Side-chain swaps in a nanobody against nicotinamide-nucleotide adenylyltransferase

The target was nicotinamide-nucleotide adenylyltransferase from Dikarya: MATDMLTLSEYEFPTARLRRRIESSDRTPLVLIACGSFSPITFLHLRMFEMAADYARFNTSFEVVGAYLSCVGDAYKKTGLVKAEHRINMCQLAIAQSSWISVDPWEALHSQYLETAKVLDHFSEEINGVLGGVETPVGKKQCRIALLAGADLIQTMSTPGVWAQSDIDYILRNFGAFIVERTGTDIDEALSTLLPWKDNIWVIQQLVQNDISSTKIRLFRRRDMSIRYLVPEPVVGYIEEHGLYDEDGAASANSTPSNGSTKGKGKA

The starting nanobody was: QLQLVESGGGLVQAGGSMRLSCAASRNIDYYELGWHRQAPGKQRELVAKILFLSRGYADSVKGRFTISRDNTKNTVYLQMNSLKVEDTAVYYCAAYNISTMETYWGQGTQVTVSS

Folding the sequences together gives this model.
Amino acid sequence: MATDMLTLSEYEFPTARLRRRIESSDRTPLVLIACGSFSPITFLHLRMFEMAADYARFNTSFEVVGAYLSCVGDAYKKTGLVKAEHRINMCQLAIAQSSWISVDPWEALHSQYLETAKVLDHFSEEINGVLGGVETPVGKKQCRIALLAGADLIQTMSTPGVWAQSDIDYILRNFGAFIVERTGTDIDEALSTLLPWKDNIWVIQQLVQNDISSTKIRLFRRRDMSIRYLVPEPVVGYIEEHGLYDEDGAASANSTPSNGSTKGKGKA
Amino acid sequence: QLQLVESGGGLVQAGGSMRLSCAASRNIDYYELGWHRQAPGKQRELVAKILFLSRGYADSVKGRFTISRDNTKNTVYLQMNSLKVEDTAVYYCAAYNISTMETYWGQGTQVTVSS
């Protein structure tokens, strides 16, 4: 039985897990946005939200009022990327028990690729424009909308030719980023090239190291290795039910080429 | 443990409409929900399913049936329009727990479409 997601005309911005009031008159409400493929979502993605909320509470004047996962759409056309419908469903399953993390399908409902800046503008318009921000003891305040990402985001922004400088300026100046550092990643050099925006980049060190990645999950699946306890249990069930990620390694050669992001590695 | 109770079945004239409801005893947000039907002498068939924002329909009912859910009431619906005699069946609500691979079934509700 074939399935389809709802259409953009049926779309409503999810607000059920967004706090509409904070009790502090001094803190700035914060909403965290994780943009990515999430093929599949992993426990590290979920941990990043928790680490960023802890960091914000102890090290900034922000108060987290919500968070969103935004999946890239199918127009991205990356080898090894399963349909956005599957990736969104897995994200929804992964956050089913969360009180504050939502999945917003808006980006994925578009037939064309959307730049990260447009996705962030969407969240700003919905939260600050349509909803008018968050209530505080001194009246409504605009929410800070900030990216939540791994160190790879900053490395791509510091790499010549990957991003237009105007896009970097727009994103980092108007939104900023919470960046979770990973073992084996030299973030200091990348940050040195982003000094003009340093006050809008919050670097979070992992106190409990976690190196889980979607690429490793897909590798384990191709090698018929268990992914249990690396992703949420309902995500394991979803992957097994739909036969996701198992064709690229040991599957018959009669399927379409399912190269990952690295062409030569997608055959492993 | 999850209990499902269907309602809304009965007798209806061909061309008519009917809405089935299925109330769950617990939160159903992370279950795959579906409607199945079994006509006399036939195998049970999946008619419609919903998981979050994803919806699927059997070809025989596309454009006529609509599955929906109300998360605040832990309820899933099947709106059936332009009913045909061949839609006559017992309709079952199903909830599939993706992590355990267990399916929970309601008792079924009879739908009879007369010509």
């Amino acid at each position: 039985m074939a399935t389809d997601m709802l259409t953009l005309s049926e779309y409503e911005f999810p607000t059920a897990r967004l706090r509409r009031r904070i009790e502090s008159s001094d803190r700035t409400p914060l909403v965290l946005i994780a943009c990515g493929s999430f093929s599949p979502i992993t426990f590290l993605h979920l941990r990043m939200f928790e680490m960023a909320a802890d960091y914000a509470r102890f090290n900034t004047s922000f108060e987290v009022v919500g968070a969103y996962l935004s999946c890239v759409g199918d127009a991205y056309k990356k080898t090894g990327l399963v349909k956005a419908e599957h990736r969104i469903n897995m994200c929804q399953l992964a956050i089913a028990q969360s009180s504050w993390i939502s999945v917003d399908p808006w980006e994925a409902l578009h037939s064309q690729y959307l730049e990260t800046a447009k996705v962030l503008d969407h969240f700003s318009e919905e939260i600050n424009g349509v909803l008018g921000g968050v209530e505080t003891p001194v009246g409504k305040k605009q929410c800070r909308i900030a990216l939540l990402a791994g160190a790879d985001l900053i490395q791509t922004m510091s790499t010549p030719g990957v991003w237009a400088q105007s896009d970097i300026d727009y994103i980092l100046r108007n939104f900023g980023a919470f960046i979770v550092e990973r073992t084996g990643t030299d973030i200091d050099e990348a940050l040195s090239t982003l000094l003009p925006w340093k006050d809008n980049i919050w670097v979070i060190q992992q106190l409990v190291q976690n190196d889980i990645s979607s690429t490793k999950i897909r590798l384990f699946r191709r090698r018929d290795m268990s992914i249990r306890y690396l992703v949420p249990e309902p995500v394991v069930g979803y992957i097994e039910e739909h036969g996701l990620y198992d064709e690229d390694g040991a599957a018959s050669a009669n399927s379409t080429p399912s190269n990952g992001s690295t062409k030569g590695k997608g055959k492993a | 443990q999850l209990q499902l109770v269907e309602s809304g079945g009965g007798l209806v004239q061909a061309g008519g409409s009917m809405r089935l409801s299925c109330a769950a005893s617990r939160n159903i947000d992370y279950y795959e929900l579906g409607w199945h039907r079994q006509a006399p002498g036939k195998q049970r068939e999946l008619v419609a399913k919903i998981l979050f924002l994803s919806r699927g329909y059997a070809d025989s009912v596309k454009g006529r049936f609509t599955i929906s859910r109300d998360n605040t009431k832990n309820t899933v619906y099947l709106q059936m329009n332009s009913l045909k005699v061949e839609d006559t069946a017992v309709y079952y609500c199903a909830a599939y727990n993706i992590s355990t691979m267990e399916t929970y079934w309601g008792q079924g509700t009879q739908v009879t479409v007369s010509s």

Nothing here was measured experimentally; all structures and binding effects were predicted by computation.

The first mutant carried the swaps L51->K, S54->A and Y57->W in the binder's CDR2 loop. L51 had rested against target N89 and Y238, S54 had hydrogen-bonded to target E85 and N89, and Y57 had grazed target M1 and A2. The modelled interaction became much weaker, and the starting design remained the parent sequence. The mutant could not be placed reliably. Burying a charge and losing a hydroxyl were both plausible causes.

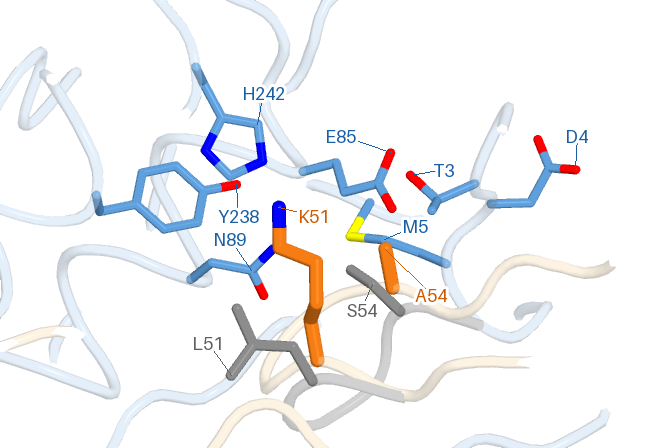
S54->A and L51->K are overlaid on the parent's pose near target E85, N89 and Y238, with old side chains gray, new ones orange and target residues blue. Dashes in these pictures mark polar contacts in a single prediction; only those that persist from model to model count as bonds in the text.

The second mutant combined K49->M, R55->N and G56->W. K49 had touched target M1, and G56 had brushed target M1 to T3. R55 had formed a backbone hydrogen bond with target D4 and a salt bridge with E10. These swaps greatly weakened the modelled interaction. No dependable pose emerged, though the loss of arginine's charge or the bulk of tryptophan may have contributed.

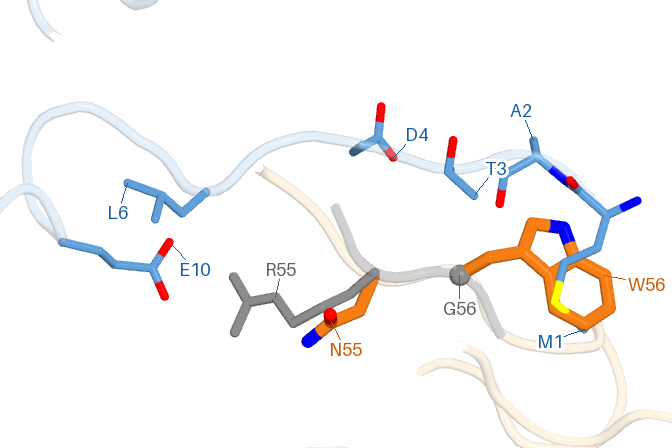
R55->N and G56->W are overlaid on the parent's pose near target M1, T3, D4 and E10.

Next came the single swap L53->I. The leucine had contacted target L6 and P105, with a backbone hydrogen bond to L6. The modelled interaction grew much stronger, and this mutant became the parent sequence. Isoleucine kept those contacts and added target M5, E85 and I88, while binder D29 gained a salt bridge to target R17. Branching close to the backbone probably fitted this largely nonpolar pocket better.

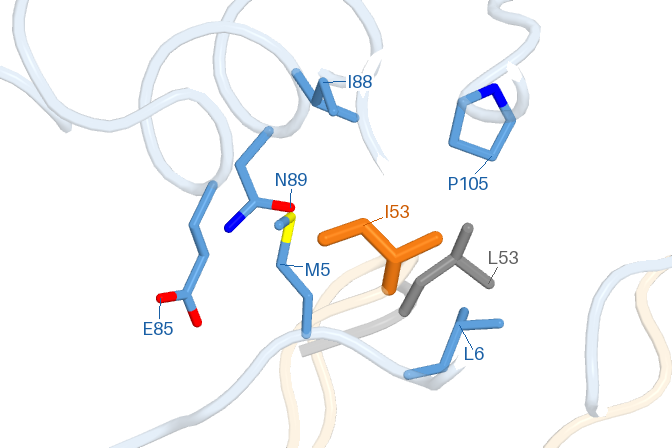
L53->I is shown among target M5, L6, E85, I88 and P105.

The swaps I53->V, G56->Y and I98->F followed together. I53 had occupied that pocket, G56 had skimmed the target's first residues, and I98, in CDR3, had lain against target P234, G237, Y238 and E241. The result was a stronger modelled interaction, and all three swaps entered the parent sequence. V53 retained the pocket contacts and added a backbone hydrogen bond to target N89. Y56 met target M1, and F98 reached target L93 as well as the earlier partners. The ring may have covered these helices more fully, although its contribution was not isolated here.

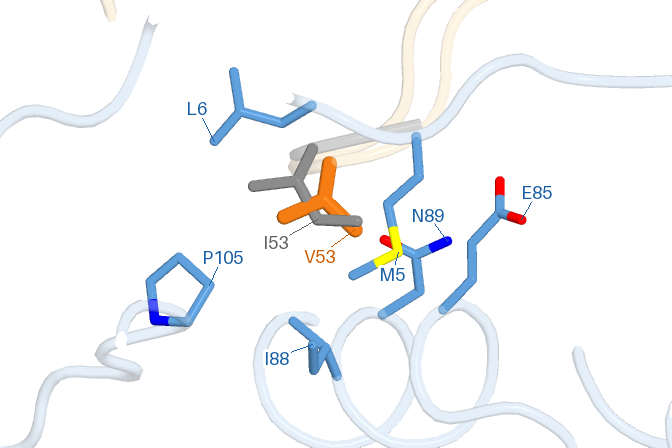
I53->V is shown among target M5, L6, I88, N89 and P105.

Another mutant contained S54->R, Y56->M and M101->Q. S54 had bonded to target E85 and N89, while Y56 had touched target M1 and M101 target G237. The modelled interaction weakened. R54 formed a salt bridge with E85 but lost the serine's hydrogen bonds, M56 contacted target M1 and T3, and Q101 only grazed target E240. A new charge pair may have been a poor exchange for a small, well-placed hydroxyl.

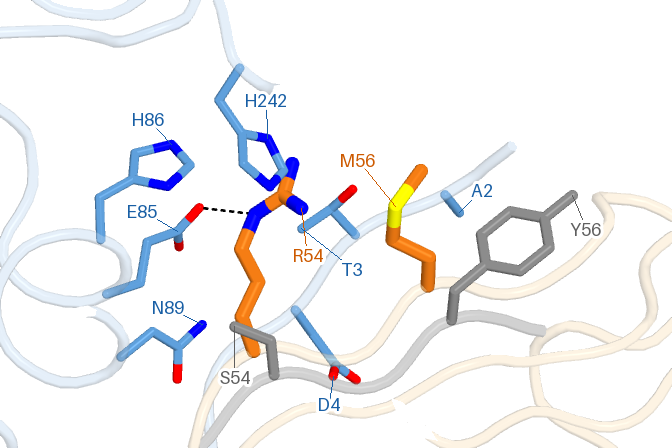
S54->R and Y56->M appear with target T3, E85, H86 and N89.

Y30->I, R55->W and S99->K were then applied to the same parent sequence. Y30, in CDR1, had contacted target L93 and A96; R55 had engaged target D4, L6 and E10; and S99 had sat against target E233 and P234. A weaker modelled interaction resulted. I30 kept only A96, while K99 kept both neighbours. W55 preserved the backbone bond and lay along target D4 to L6, but this packing apparently could not replace the salt bridge to E10.

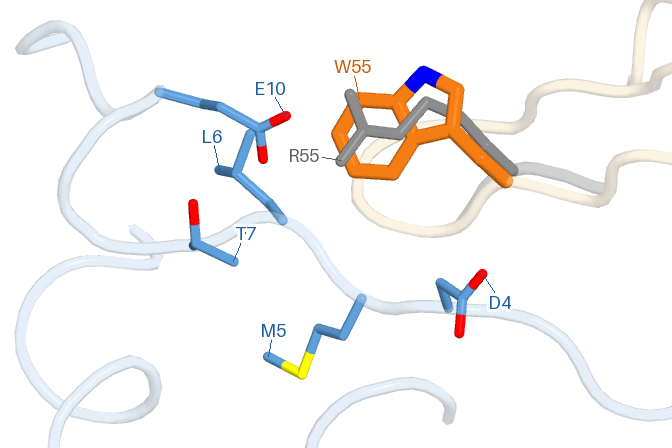
R55->W is shown beside target D4, M5, L6 and E10.

The swap F98->N was made alone, replacing the ring that had spanned target L93, P234, G237, Y238 and E241. It left the modelled interaction much weaker. Asparagine reached only L93 and P234. With no accompanying swap, the loss could be assigned to this position, most likely because a short polar side chain could not cover the broad helical surface.

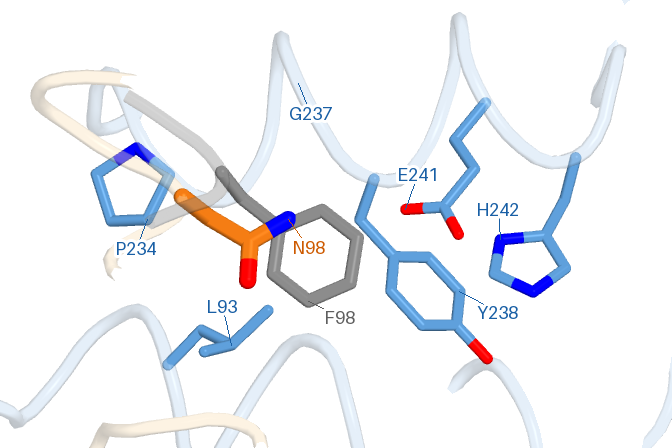
F98->N is shown against target L93, P234, G237, Y238 and E241.

The next mutant brought together N27->R, R55->K and F98->R. N27 had lacked a steady partner, R55 had engaged target D4, L6 and E10, and F98 had covered the helical patch around target Y238. The modelled interaction came out weaker. R27 bonded to the backbone of target S98 but approached the like-charged target R17, and K55 kept its salt bridge but lost L6. Binder R98 paired with target E241 while giving up G237 and Y238. Repulsion and reduced packing could both have outweighed the new bonds.

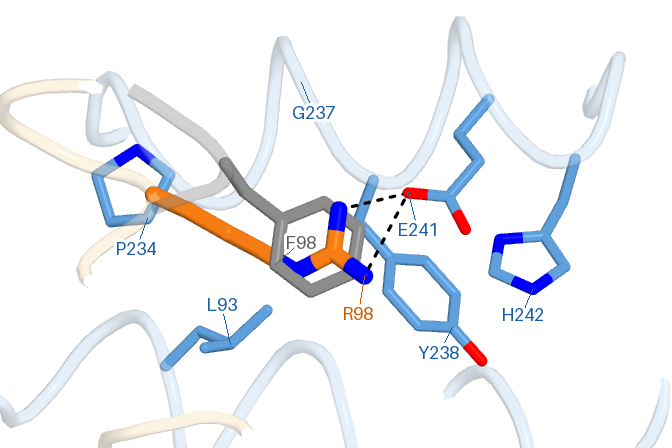
F98->R appears with target L93, P234, Y238 and E241.

Y30->F, L51->V and F98->I altered three loops at once. Y30 had touched target L93 and A96, L51 target N89 and Y238, and F98 the helical patch. The modelled interaction was far weaker than that of the parent sequence. The binder shifted, leaving F30 against target R17, V51 scarcely reaching N89, and I98 on L93 alone. Isoleucine had reached more of the patch in earlier designs, so shrinking positions 51 and 98 together may have removed too much support.

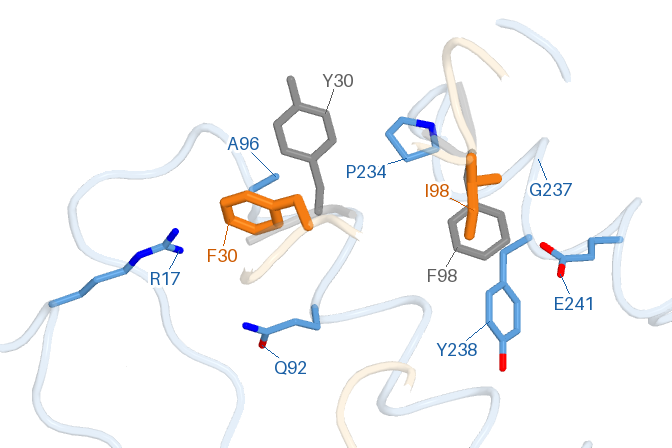
F98->I and Y30->F are shown with target R17, A96, P234 and Y238.

L33->V, Y56->G and M101->G made up the following mutant. L33 had made no lasting target contact, Y56 had leaned on target M1, and M101 on target G237. The modelled interaction strengthened, and this mutant became the parent sequence. Neither V33 nor G101 held a steady contact, and G56 only brushed the target. Elsewhere, binder Y30 gained a hydrogen bond to target R17 and contact with Q92, K49 regained target M1, and V53 lost its bond to target N89. Contacts at the swapped positions did not explain the gain, which may have been indirect.

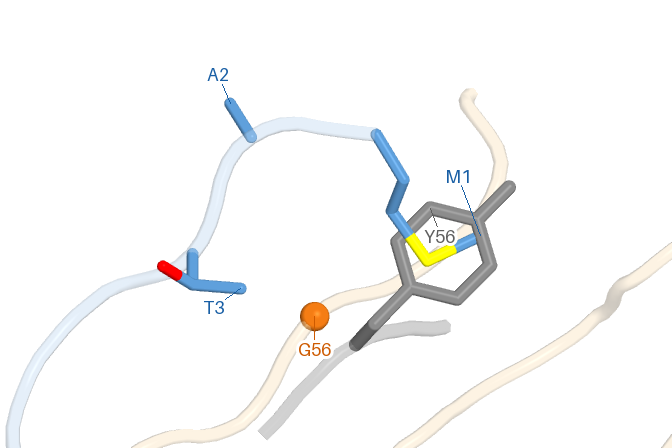
Y56->G is shown beside target M1, A2 and T3.

This parent sequence then received L51->S, S54->G and F98->H. L51 had contacted target N89 and Y238, S54 had bonded to target E85 and N89, and F98 had covered the helical patch. The modelled interaction weakened sharply. In a shifted pose, S51 and G54 made only glancing contacts, and H98 retained just target L93. Several neighbouring supports had probably been lost at once.

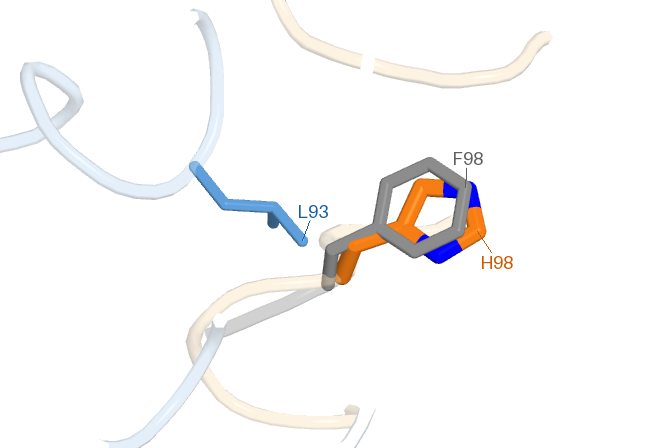
F98->H is shown near target L93, with the parent binder overlaid on the mutant's pose.

K49->V, Y57->F and F98->M were tried together. K49 had touched target M1, Y57 had grazed target M1 and A2, and F98 had stretched from target L93 to E241. This combination gave a weaker modelled interaction. V49 and F57 kept their predecessors' contacts, while M98 held the patch except for E241. Binder Y30 also lost target R17 and Q92. Flexible methionine may have been an incomplete substitute for a flat ring.

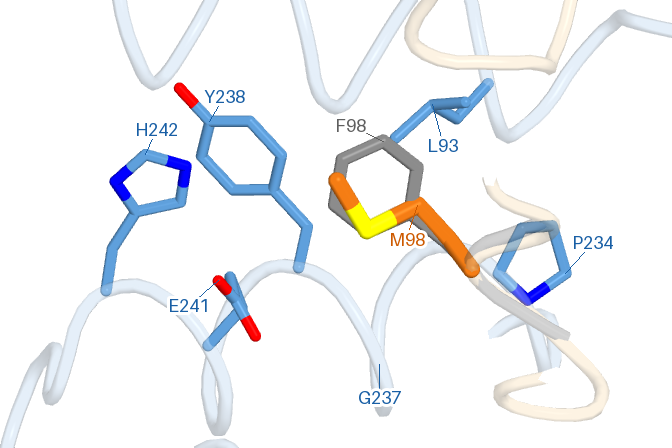
F98->M appears against target L93, P234, G237, Y238 and E241.

The lone swap S99->Y replaced a serine lying against target E233 and P234. The modelled interaction got weaker. Tyrosine bonded to the backbone of target L93 and contacted A96, Q97 and P234, but binder Y30 lost its hold on target R17, Q92 and L93. The two tyrosines seemed to compete for the same surface, so local gains came at a neighbour's expense.

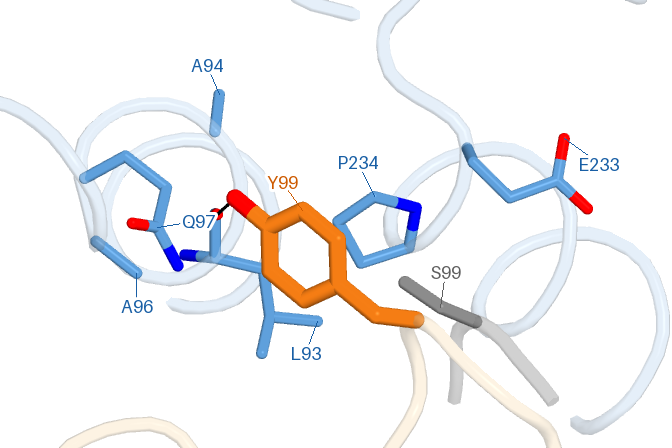
S99->Y is shown among target L93, A96, Q97, E233 and P234.

A further mutant carried Y30->H, S54->E and Y57->I. Y30 had bonded to target R17 and touched Q92, L93 and A96; S54 had bonded to target E85 and N89; and Y57 had brushed target M1 and A2. The swaps made the modelled interaction weaker. H30 lost R17 and Q92, while I57 gained a backbone bond to target A2. E54 still bonded to N89 but placed its negative charge beside E85, a likely source of repulsion.

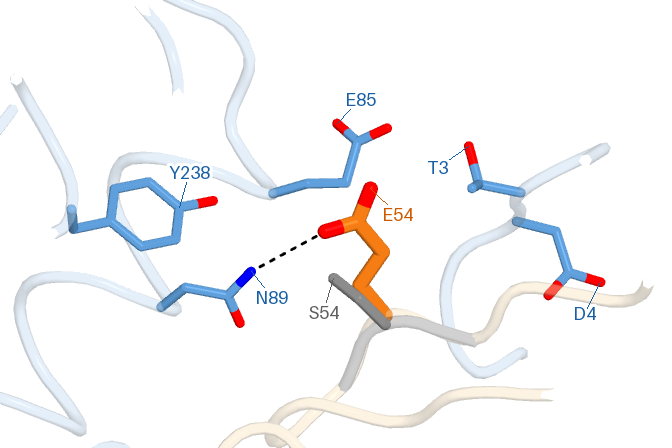
S54->E is shown near target T3, D4, E85 and N89.

K49->L, L51->Y and S54->H were also combined. K49 had rested on target M1, L51 on target N89 and Y238, and S54 had bonded to target E85 and N89. The modelled interaction became far weaker. No reliable pose was found, so crowding by two rings near N89 remained only a possible explanation.

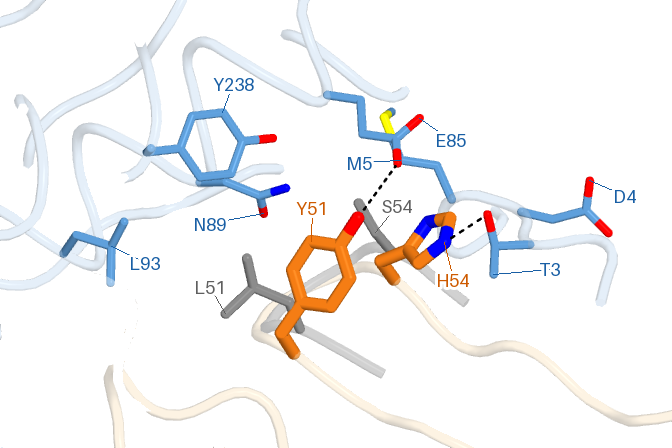
S54->H and L51->Y are shown with target E85, N89, L93 and Y238.

The best design overall differed from the start by L33->V, L53->V, I98->F and M101->G, with position 56 back at glycine. Its modelled interaction was much stronger than the starting design's, and its interface was predicted with confidence.

Its sequence was: QLQLVESGGGLVQAGGSMRLSCAASRNIDYYEVGWHRQAPGKQRELVAKILFVSRGYADSVKGRFTISRDNTKNTVYLQMNSLKVEDTAVYYCAAYNFSTGETYWGQGTQVTVSS

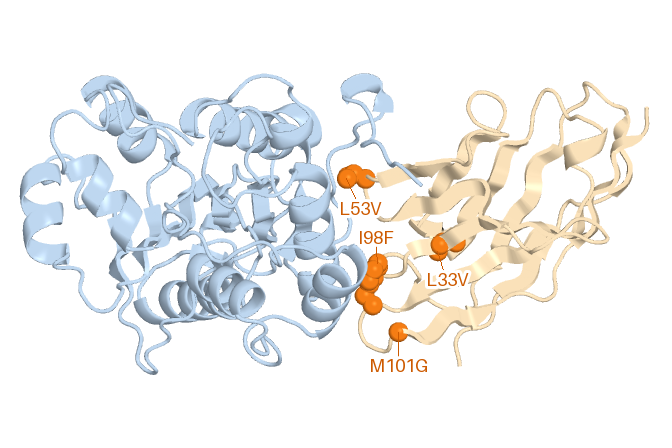
The whole final complex is shown with the target pale blue, the binder pale orange and side chains differing from the start as orange spheres.

The predictions favored a binder that held this target mainly through CDR2 and position 98. At binder position 53, they preferred a beta-branched nonpolar residue, isoleucine or valine, for the pocket lined by target M5, L6, I88 and P105. At position 98, they preferred phenylalanine across target L93 and the helix bearing Y238. A small serine at 99 appeared to leave room for binder Y30 to reach target R17 and Q92. Combined swaps gave less direct support for leucine at 51, serine at 54 to bond with target E85 and N89, and arginine at 55 to pair with target E10. Binder F52 lay against target I88, Q92 and V103 but was never varied. The predictions disfavored polar or flexible replacements at 98, tyrosine at 99, and combinations that resized 51 and 54 or placed like charges beside target E85 or R17.